Engineer: What surface of the target does the binder cover?

Analyst: The target is cysteine-rich protein 1 from Steinernema, possibly just one domain of it. The binder covers a loop bearing a tyrosine and a cysteine, plus a nearby helix with arginines, an alanine and a methionine. Every structure and outcome discussed here is computed, and none is measured.

Engineer: The target sequence is: MPDCARCKQKVYYAERVLKLGKDWHRHCLRCTNDYCNDDLTSGNLAEHKGQPYCTRCHRAMFGPKPYSRSQSTDEVIRPQAATTN

The starting design, a 91-residue minibinder, is: PPDFRRYMEEAKKLSKEELRRKYQEAMAALKHPEELSDDEIARAIVIAYYQVMGYADSPEEAFEDLFHMFKKSPRLLNIVRELRDFVRANN

Backbone model:
Amino acid sequence: MPDCARCKQKVYYAERVLKLGKDWHRHCLRCTNDYCNDDLTSGNLAEHKGQPYCTRCHRAMFGPKPYSRSQSTDEVIRPQAATTN
Amino acid sequence: PPDFRRYMEEAKKLSKEELRRKYQEAMAALKHPEELSDDEIARAIVIAYYQVMGYADSPEEAFEDLFHMFKKSPRLLNIVRELRDFVRANN
Repeated sequence: MPDCARCKQKVYYAERVLKLGKDWHRHCLRCTNDYCNDDLTSGNLAEHKGQPYCTRCHRAMFGPKPYSRSQSTDEVIRPQAATTN
Repeated sequence: PPDFRRYMEEAKKLSKEELRRKYQEAMAALKHPEELSDDEIARAIVIAYYQVMGYADSPEEAFEDLFHMFKKSPRLLNIVRELRDFVRANN
């Protein structure tokens, strides 16, 4: 049985989530920013120094933003609201 | 009340590298806000604001990110609101 990367307790297969090359309890895969702590099991996450973050915290804390950087491709699309300024 | 004008002027003088370093220090300090005065928190939040503004499309977007980033701390959120109100009043 692998150990959860967050709580260090055993992870049973029924509750196991694989992310960032590590094993997590489903309820332990959360944004590392303690003031956010959003659930990350439903998709959007980023990584900083091996730790999971929601994309919003990751952008805010560590930038750069993906939508105007050289690594921003059309596959990282923000099609909803028009970008107005 | 926090001296946001002074803290904003100090933050404006920082290079991008200095701002990133001070931002990392500020975020580390904010992990234990019980050890900080409201003034120390305000200073850290101004640093965070300028870091986020480096990538935001507008001050409104930057404040939305700060509200999200600190959403589980009413004390930090109150100071973020105070900064937002200060910025709005001076623009």

What does P33Y+K71R do to it?

Analyst: The modelled interaction gets weaker, with no reliable binding pose. In the starting design, binder loop residue Pro33 grazes target Tyr35, while Lys71 rests on target Cys36 and forms a salt bridge with Asp38. Arginine keeps the charge, so its broader tip or the bulky new tyrosine may be the problem.

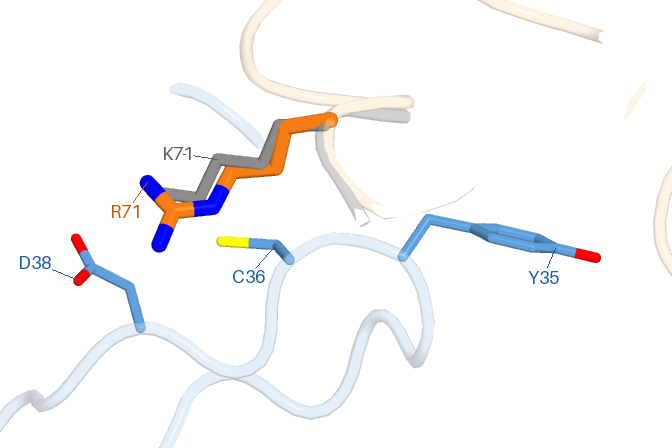
K71R near target Tyr35, Cys36 and Asp38, with the old side chain gray, the new one orange and target residues blue. Each close-up shows one of several predicted models, with close polar atoms joined by dashes; the text goes by what most predictions agree on, which may be fewer bonds.

Engineer: What about A56V+S73D?

Analyst: Computed binding goes down, and the binder's placement becomes uncertain. Both are binder loop positions: Ala56 has no consistent target contact, and Ser73 lies against target Tyr35. A charged aspartate may sit poorly beside that ring, though the valine could also matter.

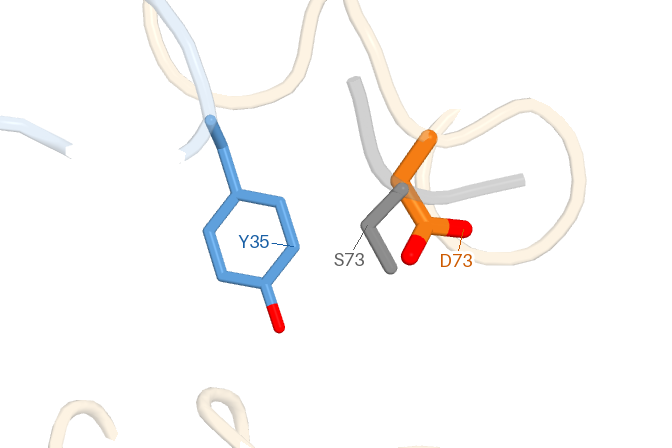
S73D beside target Tyr35.

Engineer: And E61Y+H68Y, both in the binder's fourth helix?

Analyst: The pair is predicted to weaken binding. Binder Glu61 makes no stable contact, whereas His68 nestles against target Cys36, Cys54 and Arg56. Tyrosine would bring a larger ring and a hydroxyl there, but without a dependable pose, neither mutation can be singled out.

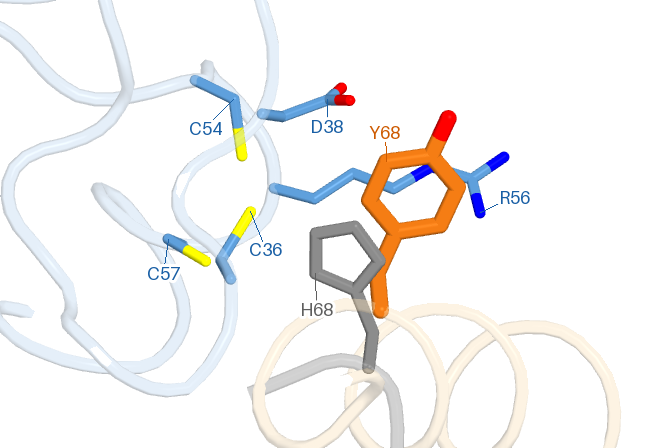
H68Y among target Cys36, Asp38, Cys54, Arg56 and Cys57.

Engineer: How does Y23F+H68S fare?

Analyst: It is expected to be a much weaker binder, with no settled pose. Tyr23, in the binder's second helix, leans on target Met61, and phenylalanine removes only its hydroxyl. Serine at binder position 68 removes a whole ring, plausibly leaving the target's cysteines uncovered.

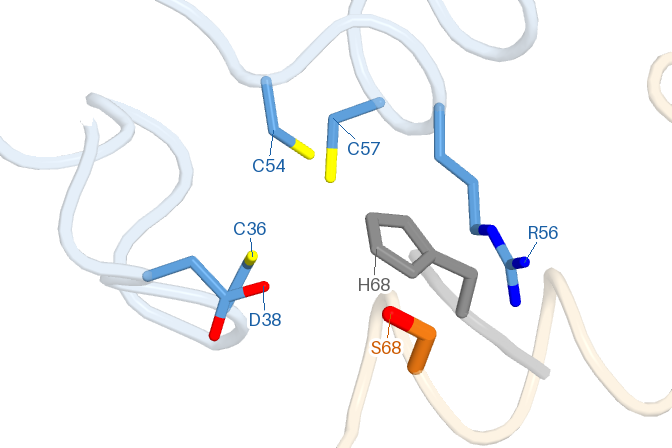
H68S facing target Cys36, Cys54 and Arg56.

Engineer: What happens with Y55W+E64P+F70A?

Analyst: Computed binding goes down, and the docking is unclear. Tyr55, in the binder's third helix, covers target Gly63 and Pro64; in the fourth, Glu64 brushes target Arg56 and Phe70 meets Tyr35. Tryptophan adds bulk, proline can disrupt a helix, and alanine gives up aromatic packing, so any could be responsible.

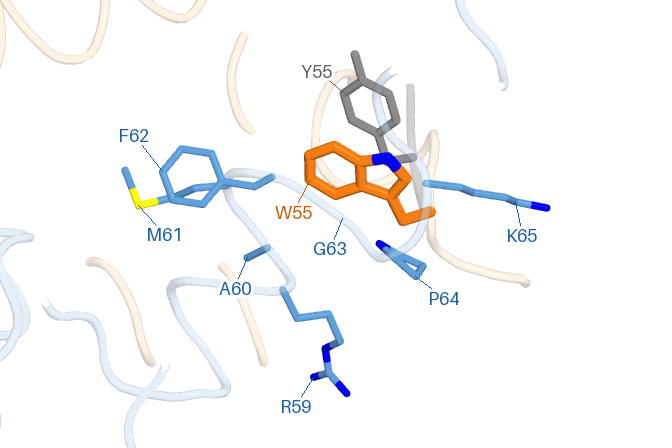
Y55W beside the target stretch from Arg59 to Lys65.

Engineer: And L30M+D57Y+S73F?

Analyst: The modelled interaction gets weaker and has no clear geometry. Leu30, in the binder's second helix, makes a backbone hydrogen bond with target Tyr35, which methionine could in principle keep. Binder loop residue Asp57 only skims Asn85 in the target's tail. Phenylalanine in place of binder Ser73 may crowd Tyr35.

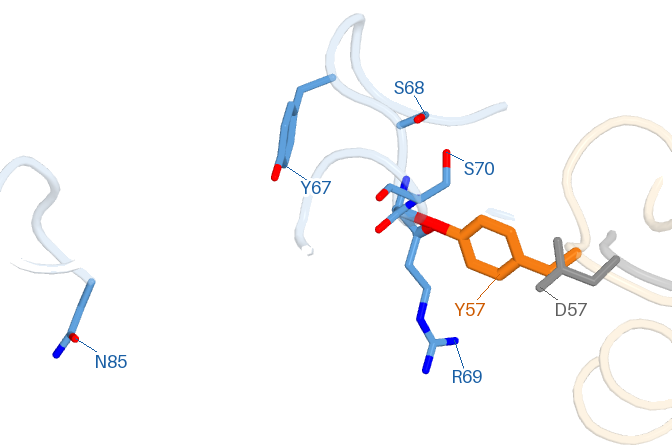
D57Y near target Tyr67, Ser68, Arg69, Ser70 and Asn85.

Engineer: What does D57Y+S73I give?

Analyst: This is predicted to weaken binding, again without a trustworthy pose. Aspartate, phenylalanine and isoleucine at binder position 73 all appear in weaker variants, suggesting little room beside target Tyr35. However, two of those variants share D57Y, which could itself be costly.

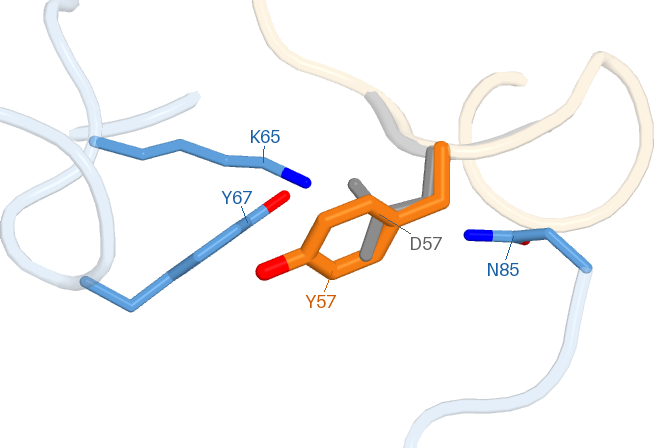
D57Y near target Lys65, Tyr67 and Asn85, with the variant laid onto the earlier design's pose.

Engineer: How about Y55N+D57N+K71V?

Analyst: Computed binding goes down sharply, and no firm pose emerges. The binder gives up the ring that covers target Gly63 and Pro64 and the charge that pairs with Asp38. Those losses seem likelier causes than neutralizing its peripheral Asp57.

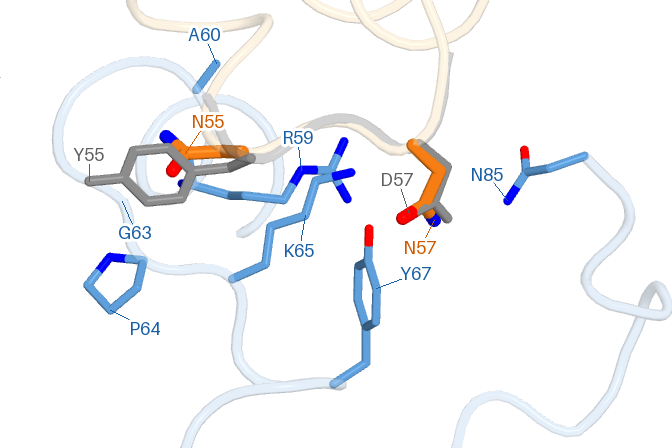
Y55N and D57N near target Gly63, Pro64, Tyr67 and Asn85, overlaid on the earlier design's pose.

Engineer: And Y23F+D65Q+K72D?

Analyst: The modelled interaction gets much weaker, leaving the pose unresolved. Asp65, in the binder's fourth helix, forms salt bridges with target Arg56 and Arg59, which glutamine cannot. Binder loop residue Lys72 lies along target Tyr35, Cys36 and Asn37, with a backbone-to-backbone hydrogen bond to Tyr35. Aspartate there may be repelled by the acidic Asp34 and Asp38 in that target loop.

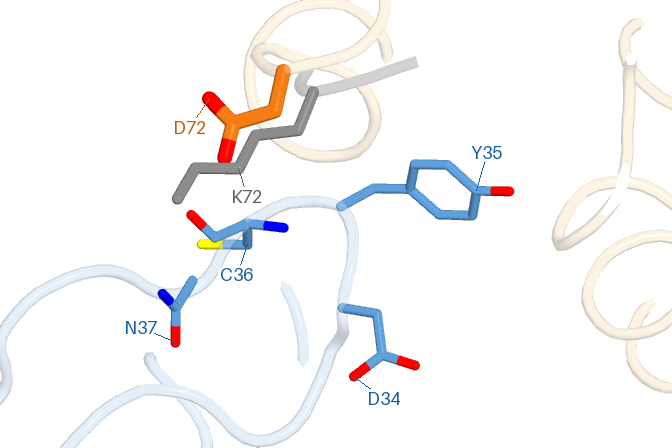
K72D alongside target Asp34, Tyr35, Cys36 and Asn37.

Engineer: What comes of Y55S+H68F?

Analyst: It is expected to be a weaker binder, and its placement is doubtful. Phenylalanine keeps a ring available for target Cys36 and Cys54, but serine removes the one over Gly63 and Pro64. Each replacement of binder Tyr55 so far accompanies a decline, hinting that tyrosine suits that spot.

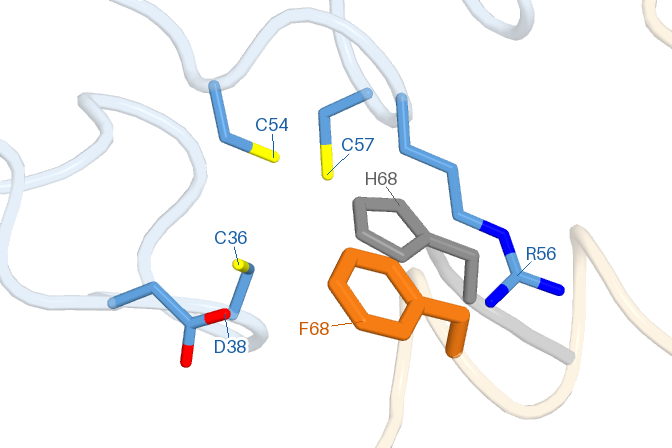
H68F near target Cys36, Cys54, Arg56 and Cys57.

Engineer: And K31Y+D65Q?

Analyst: Computed binding goes down, with no convincing pose. Lys31, ending the binder's second helix, hardly reaches target Tyr35. Glutamine at binder position 65 is longer than aspartate and uncharged, and it may fit badly against target Ala60. The starting design remains the best design so far.

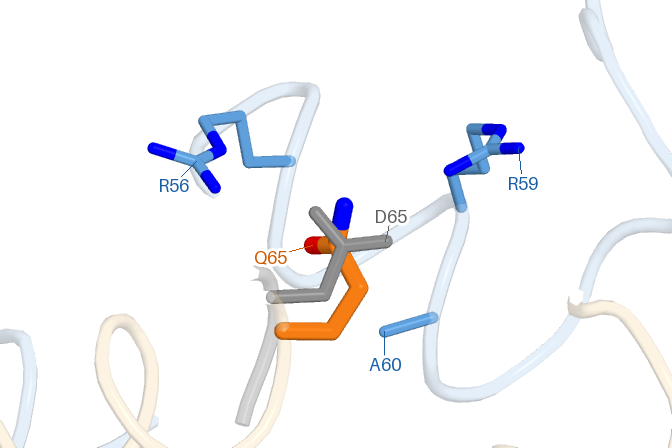
D65Q facing target Arg56, Arg59 and Ala60.

Engineer: What does Y23F+H68F+K72N do?

Analyst: The modelled interaction gets much stronger, making this the best design so far. Binder Phe23 stays on target Met61. Phe68 keeps the histidine's contacts and adds target Cys57, and a nonpolar ring plausibly suits this sulfur-rich patch. Asn72 gives up packing on target Cys36 and Asn37, but keeps the backbone link to Tyr35 and adds hydrogen bonds to the backbone of Tyr35 and Cys36. Its short amide may pin that loop. Binder Glu61 also gains a salt bridge with target Arg59.

Y23F and H68F each appear in weaker variants too, so the gain belongs to the combination. All three mutations carry forward.

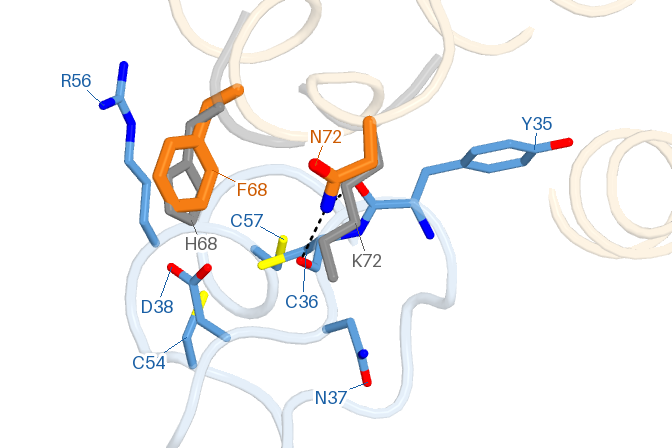
H68F and K72N against target Tyr35, Cys36, Cys54, Arg56 and Cys57.

Engineer: On that background, what about Q24R+D65N?

Analyst: The pair is predicted to strengthen binding, and both mutations join the best design so far. The contacts don't explain why. In the binder's second helix, Gln24 only grazes target Lys49, and arginine puts a like charge close to it. Binder Asn65 still rests on target Ala60 but loses the salt bridges with Arg56 and Arg59, and the Glu61 bridge disappears too. Those bridges are apparently dispensable here, so size may matter more than charge in the earlier glutamine variants.

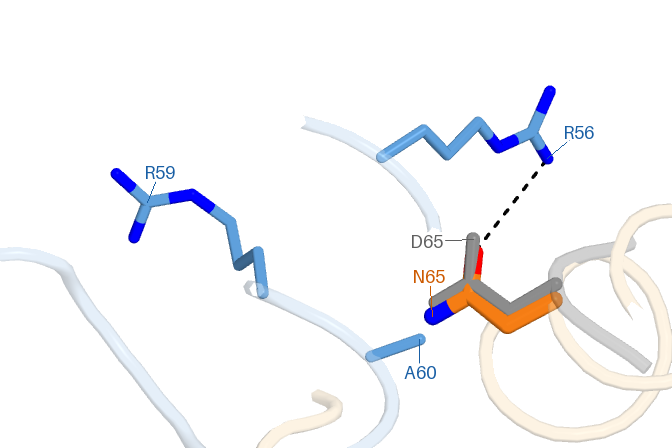
D65N beside target Arg56, Arg59 and Ala60.

Engineer: How does F70W+K71R+N72D compare with that design?

Analyst: Computed binding goes down steeply, and the pose is no longer well defined. Tryptophan enlarges the binder ring on target Tyr35, and arginine alters the partner of Asp38. Aspartate lacks the side-chain hydrogen-bond donor of binder Asn72 and brings negative charge to an acidic target loop. That fits the earlier K72D variant, though neither isolates it.

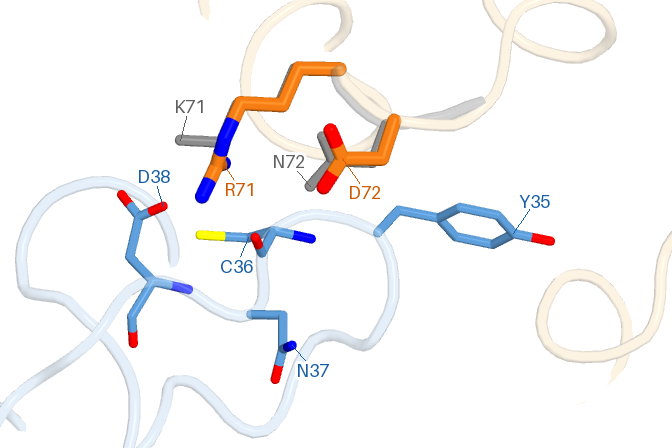
K71R and N72D near target Tyr35, Cys36, Asn37 and Asp38, superimposed on the earlier design's pose.

Engineer: And P33V+V52G+E64I?

Analyst: It is expected to be a far weaker binder, lacking a credible pose. Binder Pro33, Val52 and Glu64 make only glancing contact with target Tyr35, Ala60 and Arg56, respectively, so lost contacts explain little. Removing a loop proline and putting glycine in the third helix might loosen the binder's fold.

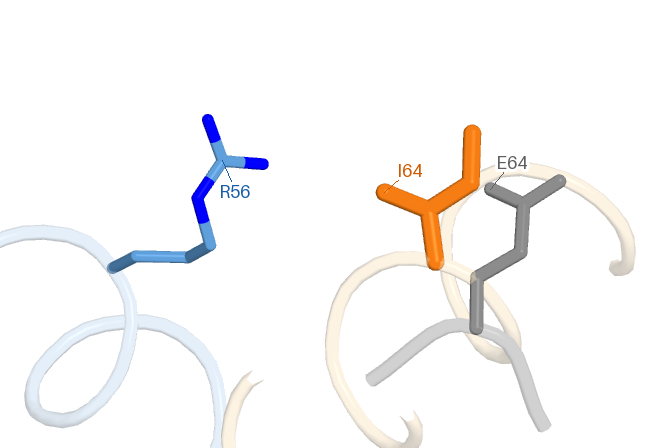
E64I near target Arg56.

Engineer: What happens with F23I+E64Y+K71S?

Analyst: The modelled interaction gets much weaker, and the binder finds no definite position. Isoleucine replaces the ring on target Met61, tyrosine adds bulk near Arg56, and serine cannot form the salt bridge with Asp38. Every variant replacing binder Lys71 fares worse, though always with other mutations present.

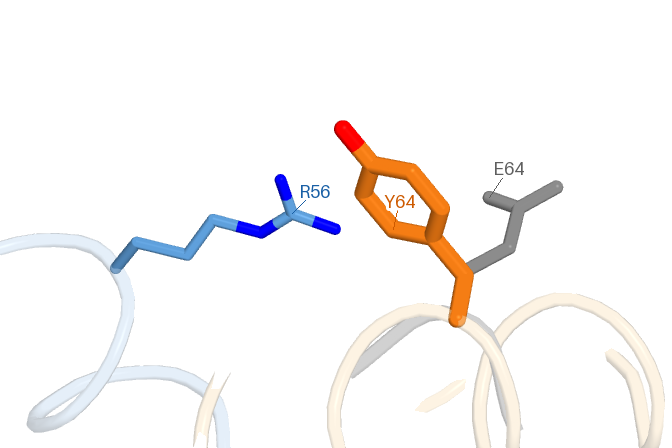
E64Y near target Arg56, with the variant placed on the earlier design's pose.

Engineer: And P33E+F68Y+M69L?

Analyst: This is predicted to weaken binding greatly, although contacts increase. Binder Glu33 hydrogen-bonds to target Tyr35, and Tyr68 keeps its packing while adding a hydrogen bond to Asp38. Leu69, in the binder's fourth helix, keeps the methionine's backbone hydrogen bond with target Asn33 and its contact with Met61, adding Cys57 and Ala60. These contacts don't account for the drop; perhaps burying the new polar groups costs more than their bonds repay.

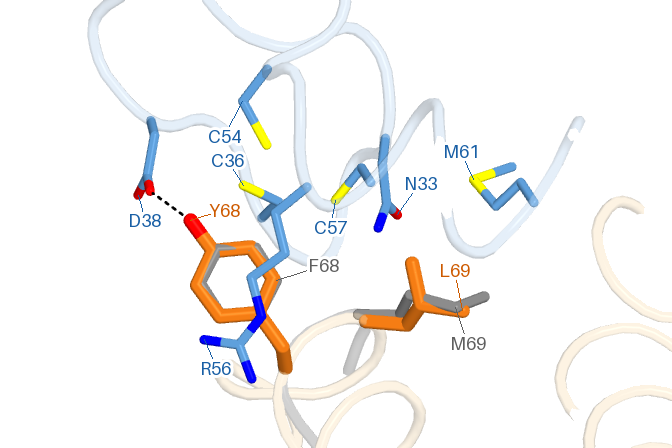
F68Y and M69L among target Asn33, Cys36, Asp38, Cys57 and Met61.

Engineer: What about F68I+N72I+L76Y?

Analyst: Computed binding goes down a long way, with no reliable pose. The isoleucines remove the binder's ring from the target's cysteines and its amide from the backbone of Tyr35 and Cys36. Leu76, in the binder's fifth helix, touches target Tyr35, where another ring may be too bulky.

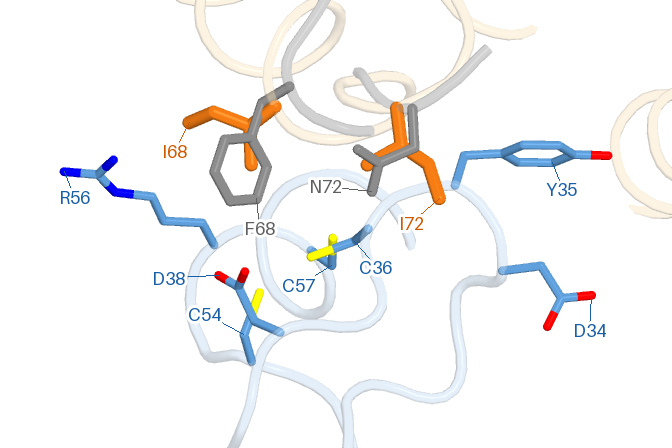
F68I and N72I near target Tyr35, Cys36, Cys54 and Cys57.

Engineer: Which design is best overall?

Analyst: The one carrying Y23F+Q24R+D65N+H68F+K72N. It is expected to be a much stronger binder than the start, and its interface is predicted with confidence.

Its sequence is: PPDFRRYMEEAKKLSKEELRRKFREAMAALKHPEELSDDEIARAIVIAYYQVMGYADSPEEAFENLFFMFKNSPRLLNIVRELRDFVRANN

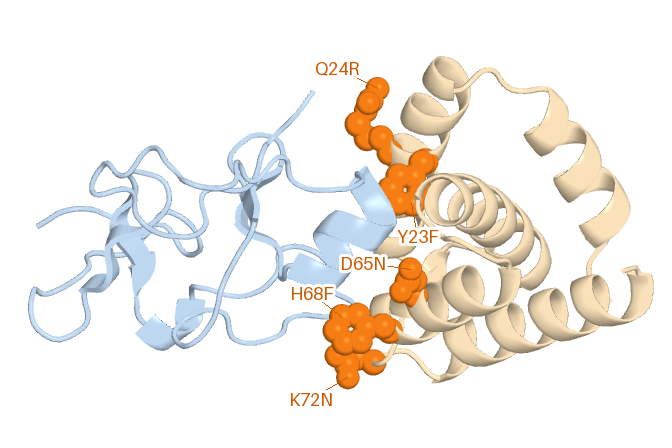
The whole final complex, with the target pale blue, the binder pale orange and side chains that differ from the start as orange spheres.

Engineer: So what does this target want from a binder?

Analyst: The predictions favor enclosing target Tyr35 with binder Leu30, Phe70, a small Ser73 and Leu76, while a neutral Asn72 hydrogen-bonds to that loop's backbone and Lys71 pairs with target Asp38. Over target Cys36, Cys54, Arg56 and Cys57, they favor a nonpolar ring, binder Phe68. Target Met61 takes hydrophobic packing from binder Phe23, Met69 and Tyr55, plus a hydrogen bond from Gln51 to its backbone. Binder Tyr55 also covers target Phe62 and Gly63, and a compact Asn65 suits Ala60 without needing salt bridges to the arginines.

The predictions lean against aspartate at binder position 72, larger residues at 73, glutamine at 65, tyrosine or non-aromatic residues at 68, and replacing Tyr55, Phe70 or Lys71. Since every variant combines mutations, these preferences are inferences, and extra contacts alone do not guarantee stronger predicted binding.